# An antibody Fv against a Halotalea aldolase

The binder covers a patch of helices and adjoining loops, where exposed hydrophobic side chains lie among charged ones. This surface belongs to the target, 2,4-dihydroxyhept-2-ene-1,7-dioic acid aldolase from Halotalea alkalilenta.

Target sequence: MPVSHALTSTTNPELVINKLKRHWAHKENLTLSEHTDGLLIQFSRGRCLLTTQGNTLVAQLDSDDEAAHGHLETVMKEHLERFSPRDETLVLEWRRG

Starting Fv: VH: QVQLQQSGAELMKPGASVKISCKATGYTNDYPALAWVKQRPGHGLEWIGEINPFIGLINYNEKFKGKATFTADTSSNTAYMQLSSLTSEDSAVYYCARARIKYGALDYWGQGTTLTVSS VL: DIQMTQTTSSLSASLGDRVTISCRASQDIEDYLNWYQQKPDGTVKLLIYYTSKLHSGVPSRFSGSGSGTDYSLTISNLEQEDIATYFCQQTDLYPFTFGGGTKLEIK

Computed backbone of the complex, before any changes:
């Protein structure tokens, strides 16, 4: 089961998570579960846990297979970068393991 | 050179169903999210919804829930929209378009499929 | 739903003119505003995304600006090929919505 993680600096990681939650609140085939400092996103073929540690957005993605993993990496990277706080440009880089 | 080729014009009777196809070619390593758009004379453009077939995400405009159903065949890079229980209000040109995730832009559009529903 | 309003539905201008097409959102859309051109034959192309970013292959005489609820598309040095209908679209919140369109004609 492929696993990736990313640590991304931002002045407001909670804002990024909240914008994503709002954007996906009514999406079919996806479940959002709130945690104390984060959000668990359940896809049909994988899951992503988003948490915050100070000014760091912490993302962990695990998937059922390699094909799904590549697509989920792209989806998560582009959505999280889309929700950059104003005047910031988030760059999320996945690392395997 | 991304291309989206849609199925041809359809003439249908009220109460029937129709399935419009959108075949994507010329993609580089991007996965496509595909949007569907309706255009009636005098009504502008309406976003019906979008599908990302590789991760199973579908978003319908609530106005079109129950009317439109999206499916896809990833092995042929073809997306489908089925319209059910057709009425004259469904007569329109329907576009598919590639939806970019980051800004939601529809950066390549199909040629459109004209649907005429006549009693 | 976020309502997008293009108050000018039709606009006539002369070749070489500078024209500005306005688009207003019913709430702040945080610059998630795209512009499309639809030619008379039905062909649709992306012009501008995220308020001001020029899509690949689009002539530099097209530009976009705005923030919050108020956005505009500017065409400088109007050319015959610019005869089209122009639509704005917000992509801040689902369902994504379009403006009613502005049809541009050359006098």
């Amino acid at each position: 089961m492929p696993v990736s993680h990313a640590l991304t600096s931002t002045t407001n990681p909670e804002l990024v998570i909240n914008k994503l939650k709002r954007h996906w609140a009514h999406k079919e085939n996806l479940t959002l579960s709130e945690h104390t400092d984060g959000l668990l996103i359940q896809f049909s073929r994988g899951r992503c846990l988003l948490t915050t540690q100070g000014n760091t957005l912490v993302a962990q993605l695990d998937s059922d297979d390699e094909a799904a993993h590549g697509h989920l990496e792209t989806v998560m990277k582009e959505h999280l970068e889309r929700f950059s706080p104003r005047d910031e440009t988030l760059v999320l880089e996945w690392r395997r393991g | 050179q991304v291309q989206l080729q849609q199925s041809g014009a359809e003439l249908m009777k009220p109460g029937a169903s129709v399935k419009i196809s959108c075949k994507a070619t010329g993609y580089t390593n991007d996965y496509p999210a595909l949007a569907w758009v309706k255009q009636r004379p005098g009504h502008g453009l309406e976003w019906i919804g979008e599908i990302n077939p590789f991760i199973g995400l579908i978003n319908y405009n609530e106005k079109f829930k129950g009317k439109a159903t999206f499916t896809a065949d990833t092995s042929s890079n073809t997306a489908y929209m089925q319209l059910s229980s057709l009425t004259s209000e469904d007569s329109a040109v329907y576009y598919c378009a590639r939806a970019r995730i980051k800004y939601g832009a529809l950066d390549y559009w199909g040629q459109g499929t004209t649907l005429t529903v006549s009693s | 739903d976020i309502q997008m309003t293009q108050t000018t539905s039709s606009l006539s201008a002369s070749l070489g003119d500078r024209v500005t097409i306005s688009c207003r959102a019913s709430q702040d859309i945080e610059d998630y505003l795209n512009w499309y051109q639809q030619k008379p034959d039905g062909t649709v192309k992306l012009l501008i995304y995220y308020t001001s970013k020029l899509h690949s292959g689009v002539p530099s005489r097209f530009s976009g600006s705005g923030s919050g609820t108020d956005y505009s598309l500017t065409i400088s040095n109007l050319e015959q090929e610019d005869i089209a209908t122009y639509f704005c679209q917000q992509t801040d919140l689902y369902p994504f919505t379009f403006g009613g369109g502005t049809k541009l004609e050359i006098k």

All structures and effects described here are model predictions, untested by experiment. Numbering runs sequentially along each chain. Binder residues are labelled heavy or light, and unlabelled ones belong to the target. Each step makes a mutation in the incumbent, the best design so far, and is judged against it.

## The target helices

Step 1 is heavy F54->L, in CDR-H2, where the phenylalanine rests against H71. The variant is predicted to bind less strongly than the incumbent. The model cannot place it reliably, but a flat ring may suit histidine better than a branched chain does.

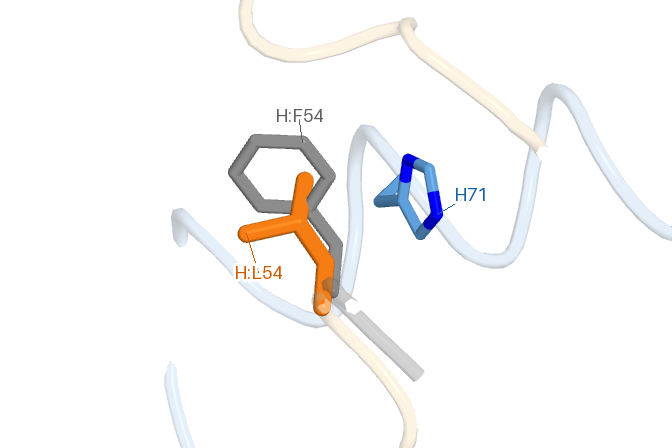
Heavy F54->L beside H71, with the old side chain gray, the new one orange and target residues blue. The close-ups each come from a single predicted structure, whose polar contacts are dashed; the text counts only contacts that most of the models share.

Step 2, heavy I101->T, changes a CDR-H3 residue that lies on V75, E78 and H79 and hydrogen-bonds to R82 through its backbone. The mutation is predicted to disfavor binding. Its contacts are uncertain, though smaller, polar threonine would probably cover the helix less well.

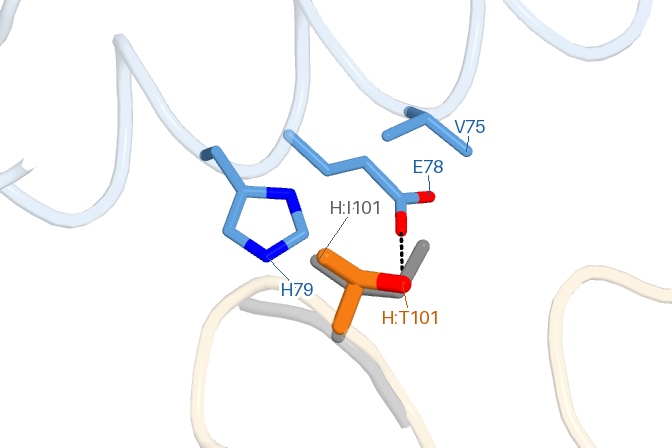
Heavy I101->T with V75, E78 and H79.

Step 3 is light L93->Q, in CDR-L3, where leucine leans on R22. I'd call it a predicted loser for binding. No dependable pose emerges; perhaps the carbon stem of arginine prefers a nonpolar neighbor.

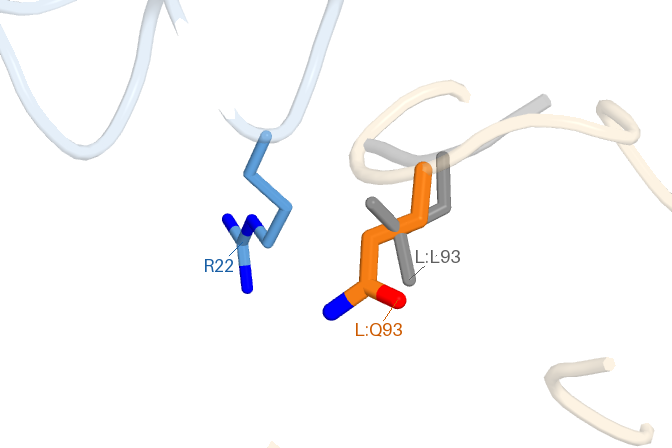
Light L93->Q beside R22.

Step 4, light Y32->W, replaces a CDR-L1 tyrosine that lies against R82 and hydrogen-bonds to its backbone. In the model, the variant looks like a worse binder than the incumbent. Its placement is unresolved, but tryptophan is bulkier and lacks the hydroxyl that likely makes that bond.

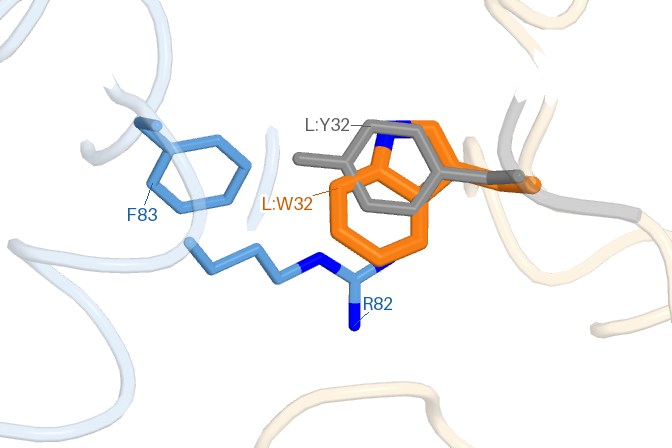
Light Y32->W with R82 and F83.

Step 5 is heavy Y103->N, at a CDR-H3 position that only grazes R82. The variant is expected to engage the target less strongly than the incumbent. It has no settled pose, and so slight an original contact does not explain the loss.

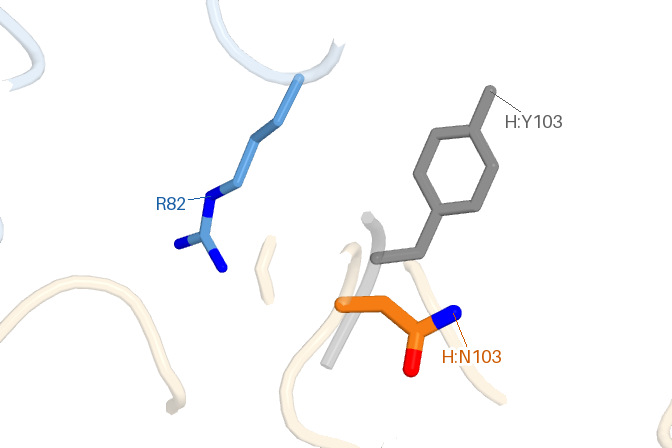
Heavy Y103->N near R82.

## The K27 loop and the helix carrying R82

Step 6, heavy I58->T, alters a CDR-H2 residue that brushes K27, E28 and N29. With threonine in place, predicted engagement is worse than the incumbent's. The complex is poorly defined, so I can only suggest that isoleucine helps support its own loop.

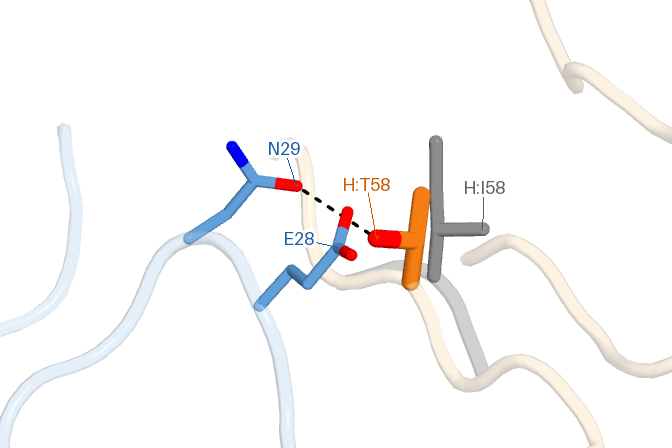
Heavy I58->T with E28 and N29.

Step 7, light Y32->Q, returns to the tyrosine that contacts R82 and its backbone. Computed binding is weaker than the incumbent's, with no trustworthy pose. Tryptophan offers a ring and glutamine a polar tip, so the site may need tyrosine's particular combination of both.

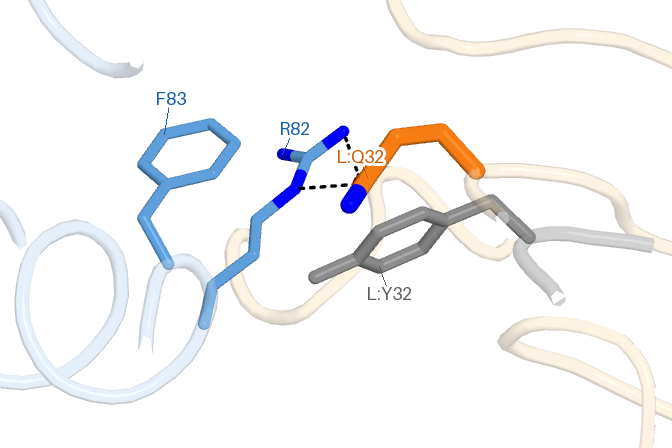
Light Y32->Q with R82 and F83.

Step 8 is heavy I101->L, again at the residue covering V75, E78 and H79. The mutation disfavors modelled binding and leaves the docking uncertain. Leucine matches isoleucine in size and hydrophobicity, which suggests that shape matters here too.

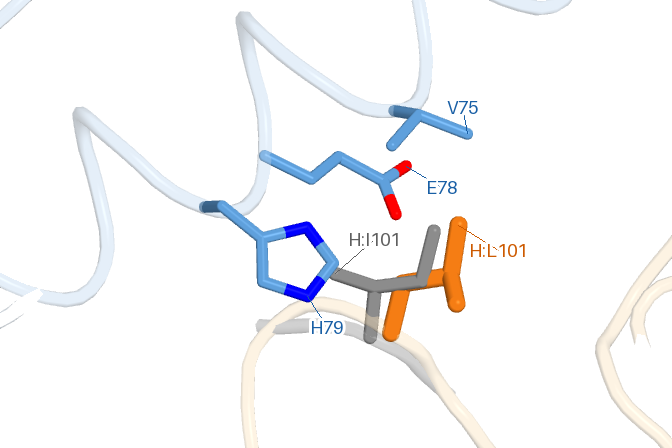
Heavy I101->L with V75, E78 and H79.

## Heavy CDR-H1 and CDR-H2

Step 9, heavy Y31->S, removes a CDR-H1 ring that sits against H71 and T74. I'd call it a predicted winner for binding, and it becomes the incumbent. Serine makes no consistent target contact in this model, so new contacts do not explain the gain. The tyrosine may have hindered the seating of neighboring loops.

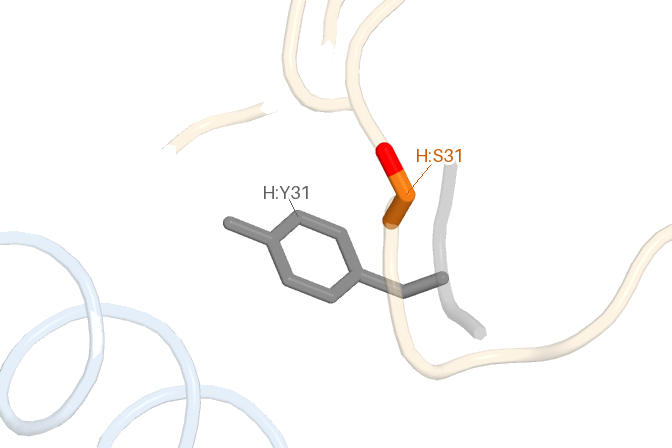
Heavy Y31->S, with the old binder laid onto the new pose and no target residue close enough to draw.

Step 10 is heavy G56->N, where the glycine backbone hydrogen-bonds to N29. The variant looks like a better binder in the prediction and takes over as incumbent, keeping heavy S31. The backbone bond persists, while heavy I55 loses contact with H71, so the contacts offer no clear reason. Asparagine tolerates many of glycine's turn conformations with less flexibility, and may steady the loop.

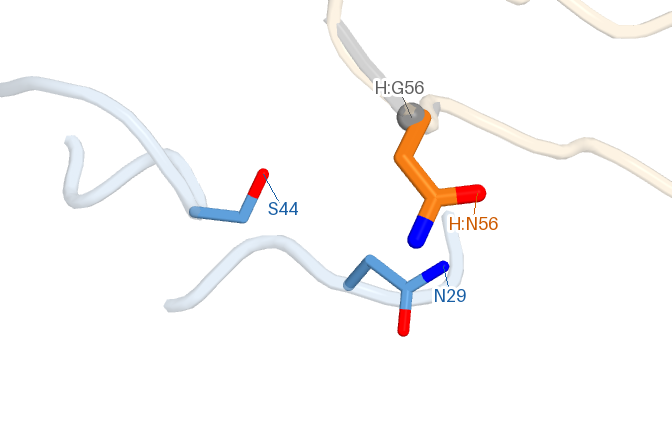
Heavy G56->N with N29 and S44.

Step 11, heavy D30->W, replaces a CDR-H1 aspartate that just reaches H71. The variant is modelled to engage the target less strongly than the incumbent. Tryptophan settles on T74 and light F96 meets H23, but heavy S31 gives up the contact it has by now made with H71. Losing a small, charged residue may disturb the loop more than the added contacts repay.

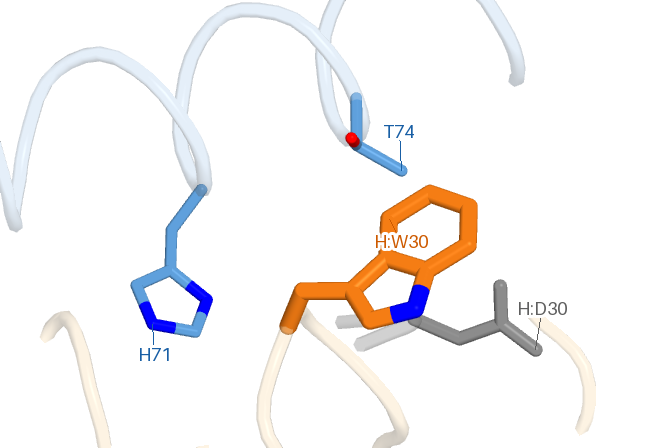
Heavy D30->W with H71 and T74.

## The patch around V75

Step 12 is heavy I101->F, where the incumbent's isoleucine still covers V75, E78 and H79. With phenylalanine in place, the target is predicted to be engaged about as well, and the incumbent stays. The ring keeps E78 and H79 but loses V75. Its broad face may compensate, although the earlier threonine and leucine variants had a different background, which limits comparison.

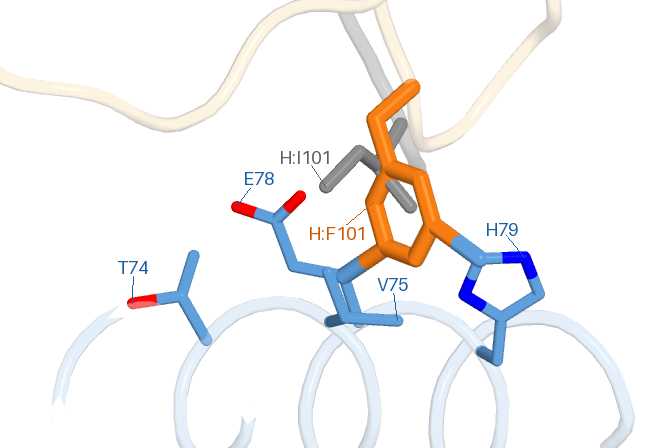
Heavy I101->F with T74, V75, E78 and H79.

Step 13, heavy I55->Q, changes a CDR-H2 residue that nestles against L72 and V75, its backbone hydrogen-bonded to S44. Predicted binding is weaker than the incumbent's. Glutamine retains only L72, although heavy L57 gains F43 and light F96 gains H23. A polar amide is probably a poor match for this greasy patch.

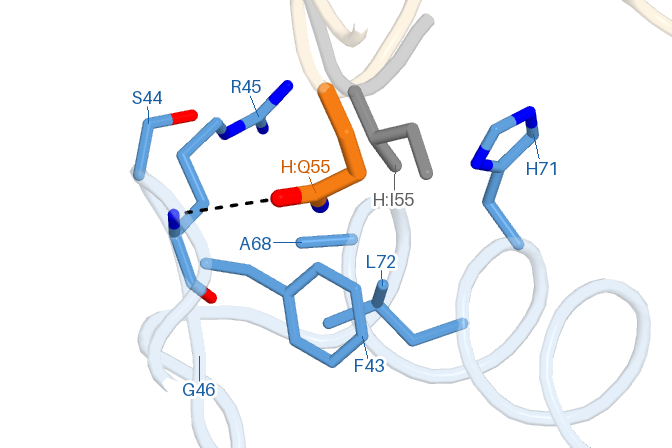
Heavy I55->Q with nearby residues including F43, S44, H71 and L72.

Step 14 repeats heavy F54->L in the current incumbent, where phenylalanine contacts H71 and its backbone hydrogen-bonds to R45. The mutation again disfavors predicted binding. Leucine preserves both interactions, so the difference may lie in how well an aromatic face fits against histidine.

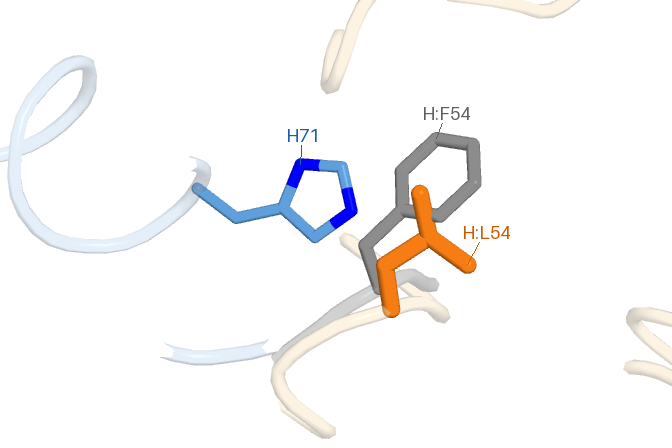
Heavy F54->L beside H71.

## Around L30 and H71

Step 15 is heavy L57->R, at a CDR-H2 leucine tucked against K27 and L30. I'd call it a predicted loser by a wide margin. The model finds no convincing arrangement, plausibly because arginine brings positive charge next to a lysine and a hydrophobic side chain.

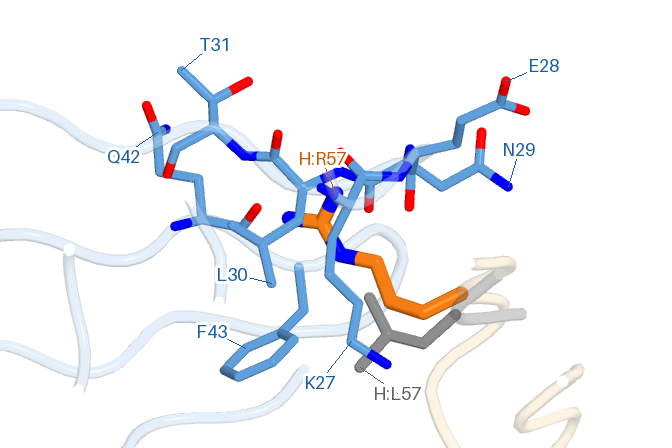
Heavy L57->R laid onto the earlier design's pose, with nearby residues including K27, L30 and F43.

Step 16, heavy D30->L, revisits the aspartate at the fringe of H71. Computationally, the variant looks like a far worse binder than the incumbent. Its pose is undetermined, and the marginal original contact cannot account for the drop. Since both hydrophobic replacements lose, aspartate may help shape the loop or keep it solvated.

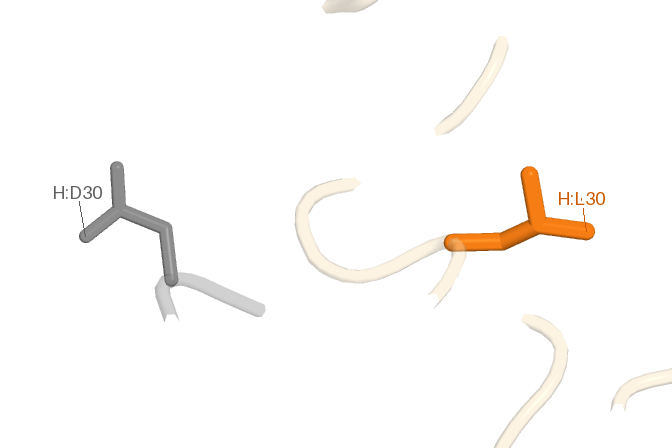
Heavy D30->L laid onto the earlier design's pose, with no target residue close enough to draw.

Step 17 is heavy I55->L, at the isoleucine that touches L72 and V75 and bonds to S44 through its backbone. The variant is predicted to engage the target far more strongly and becomes the incumbent. Leucine loses the S44 bond but spans H71, L72 and V75, while heavy L57 gains F43. That last contact also appears with glutamine, so the likelier reason is leucine's own fit: it stays nonpolar and branches farther from the backbone.

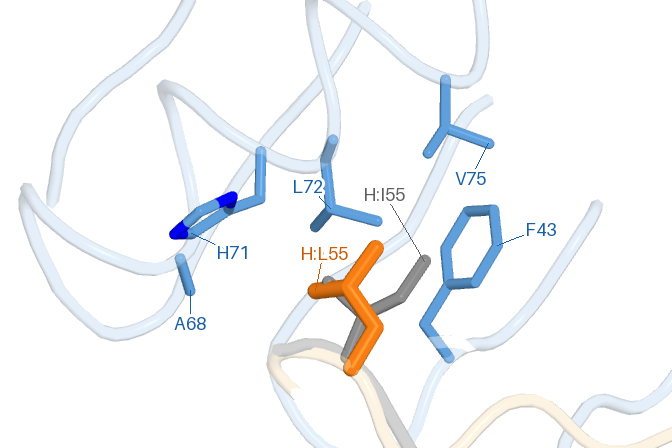
Heavy I55->L with F43, A68, H71, L72 and V75.

## What the target wants

The overall best design carries heavy Y31->S, G56->N and I55->L. It is predicted to bind far better than the start, with a confidently modelled interface.

Final Fv: VH: QVQLQQSGAELMKPGASVKISCKATGYTNDSPALAWVKQRPGHGLEWIGEINPFLNLINYNEKFKGKATFTADTSSNTAYMQLSSLTSEDSAVYYCARARIKYGALDYWGQGTTLTVSS VL: DIQMTQTTSSLSASLGDRVTISCRASQDIEDYLNWYQQKPDGTVKLLIYYTSKLHSGVPSRFSGSGSGTDYSLTISNLEQEDIATYFCQQTDLYPFTFGGGTKLEIK

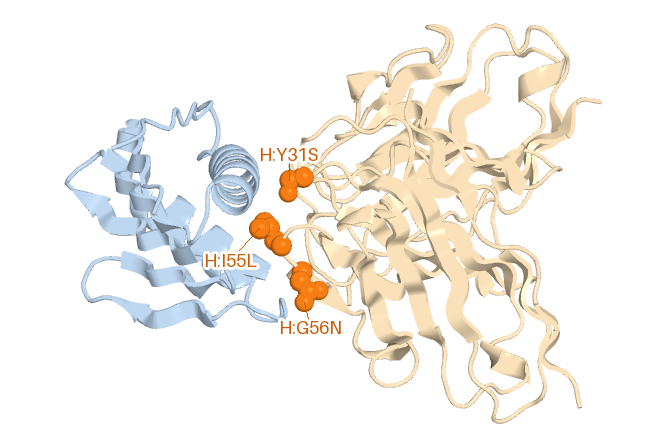
The whole final complex, with the target pale blue, the binder pale orange and side chains that differ from the start as orange spheres.

The predictions favor well-fitted hydrophobic side chains at the center: leucine at heavy 55 over H71, L72 and V75, phenylalanine at heavy 54 against H71, and leucine at heavy 57 against K27, L30 and F43. Heavy 101 suits isoleucine or phenylalanine over E78 and H79, and light 32 suits tyrosine at R82. Nearby, they favor asparagine at heavy 56 and a small serine at heavy 31, which hydrogen-bonds to H71 in the final model.

Salt bridges surround this center, joining heavy E50 to K27, heavy K65 to E28, heavy K102 to E81 and light E30 to K19, though no step probes them.

The predictions argue against glutamine at heavy 55, arginine at heavy 57, threonine or leucine at heavy 101, and large hydrophobic residues at heavy 30. They also favor leaving heavy I58, heavy Y103 and light L93 alone, since even residues with little target contact can be costly to replace.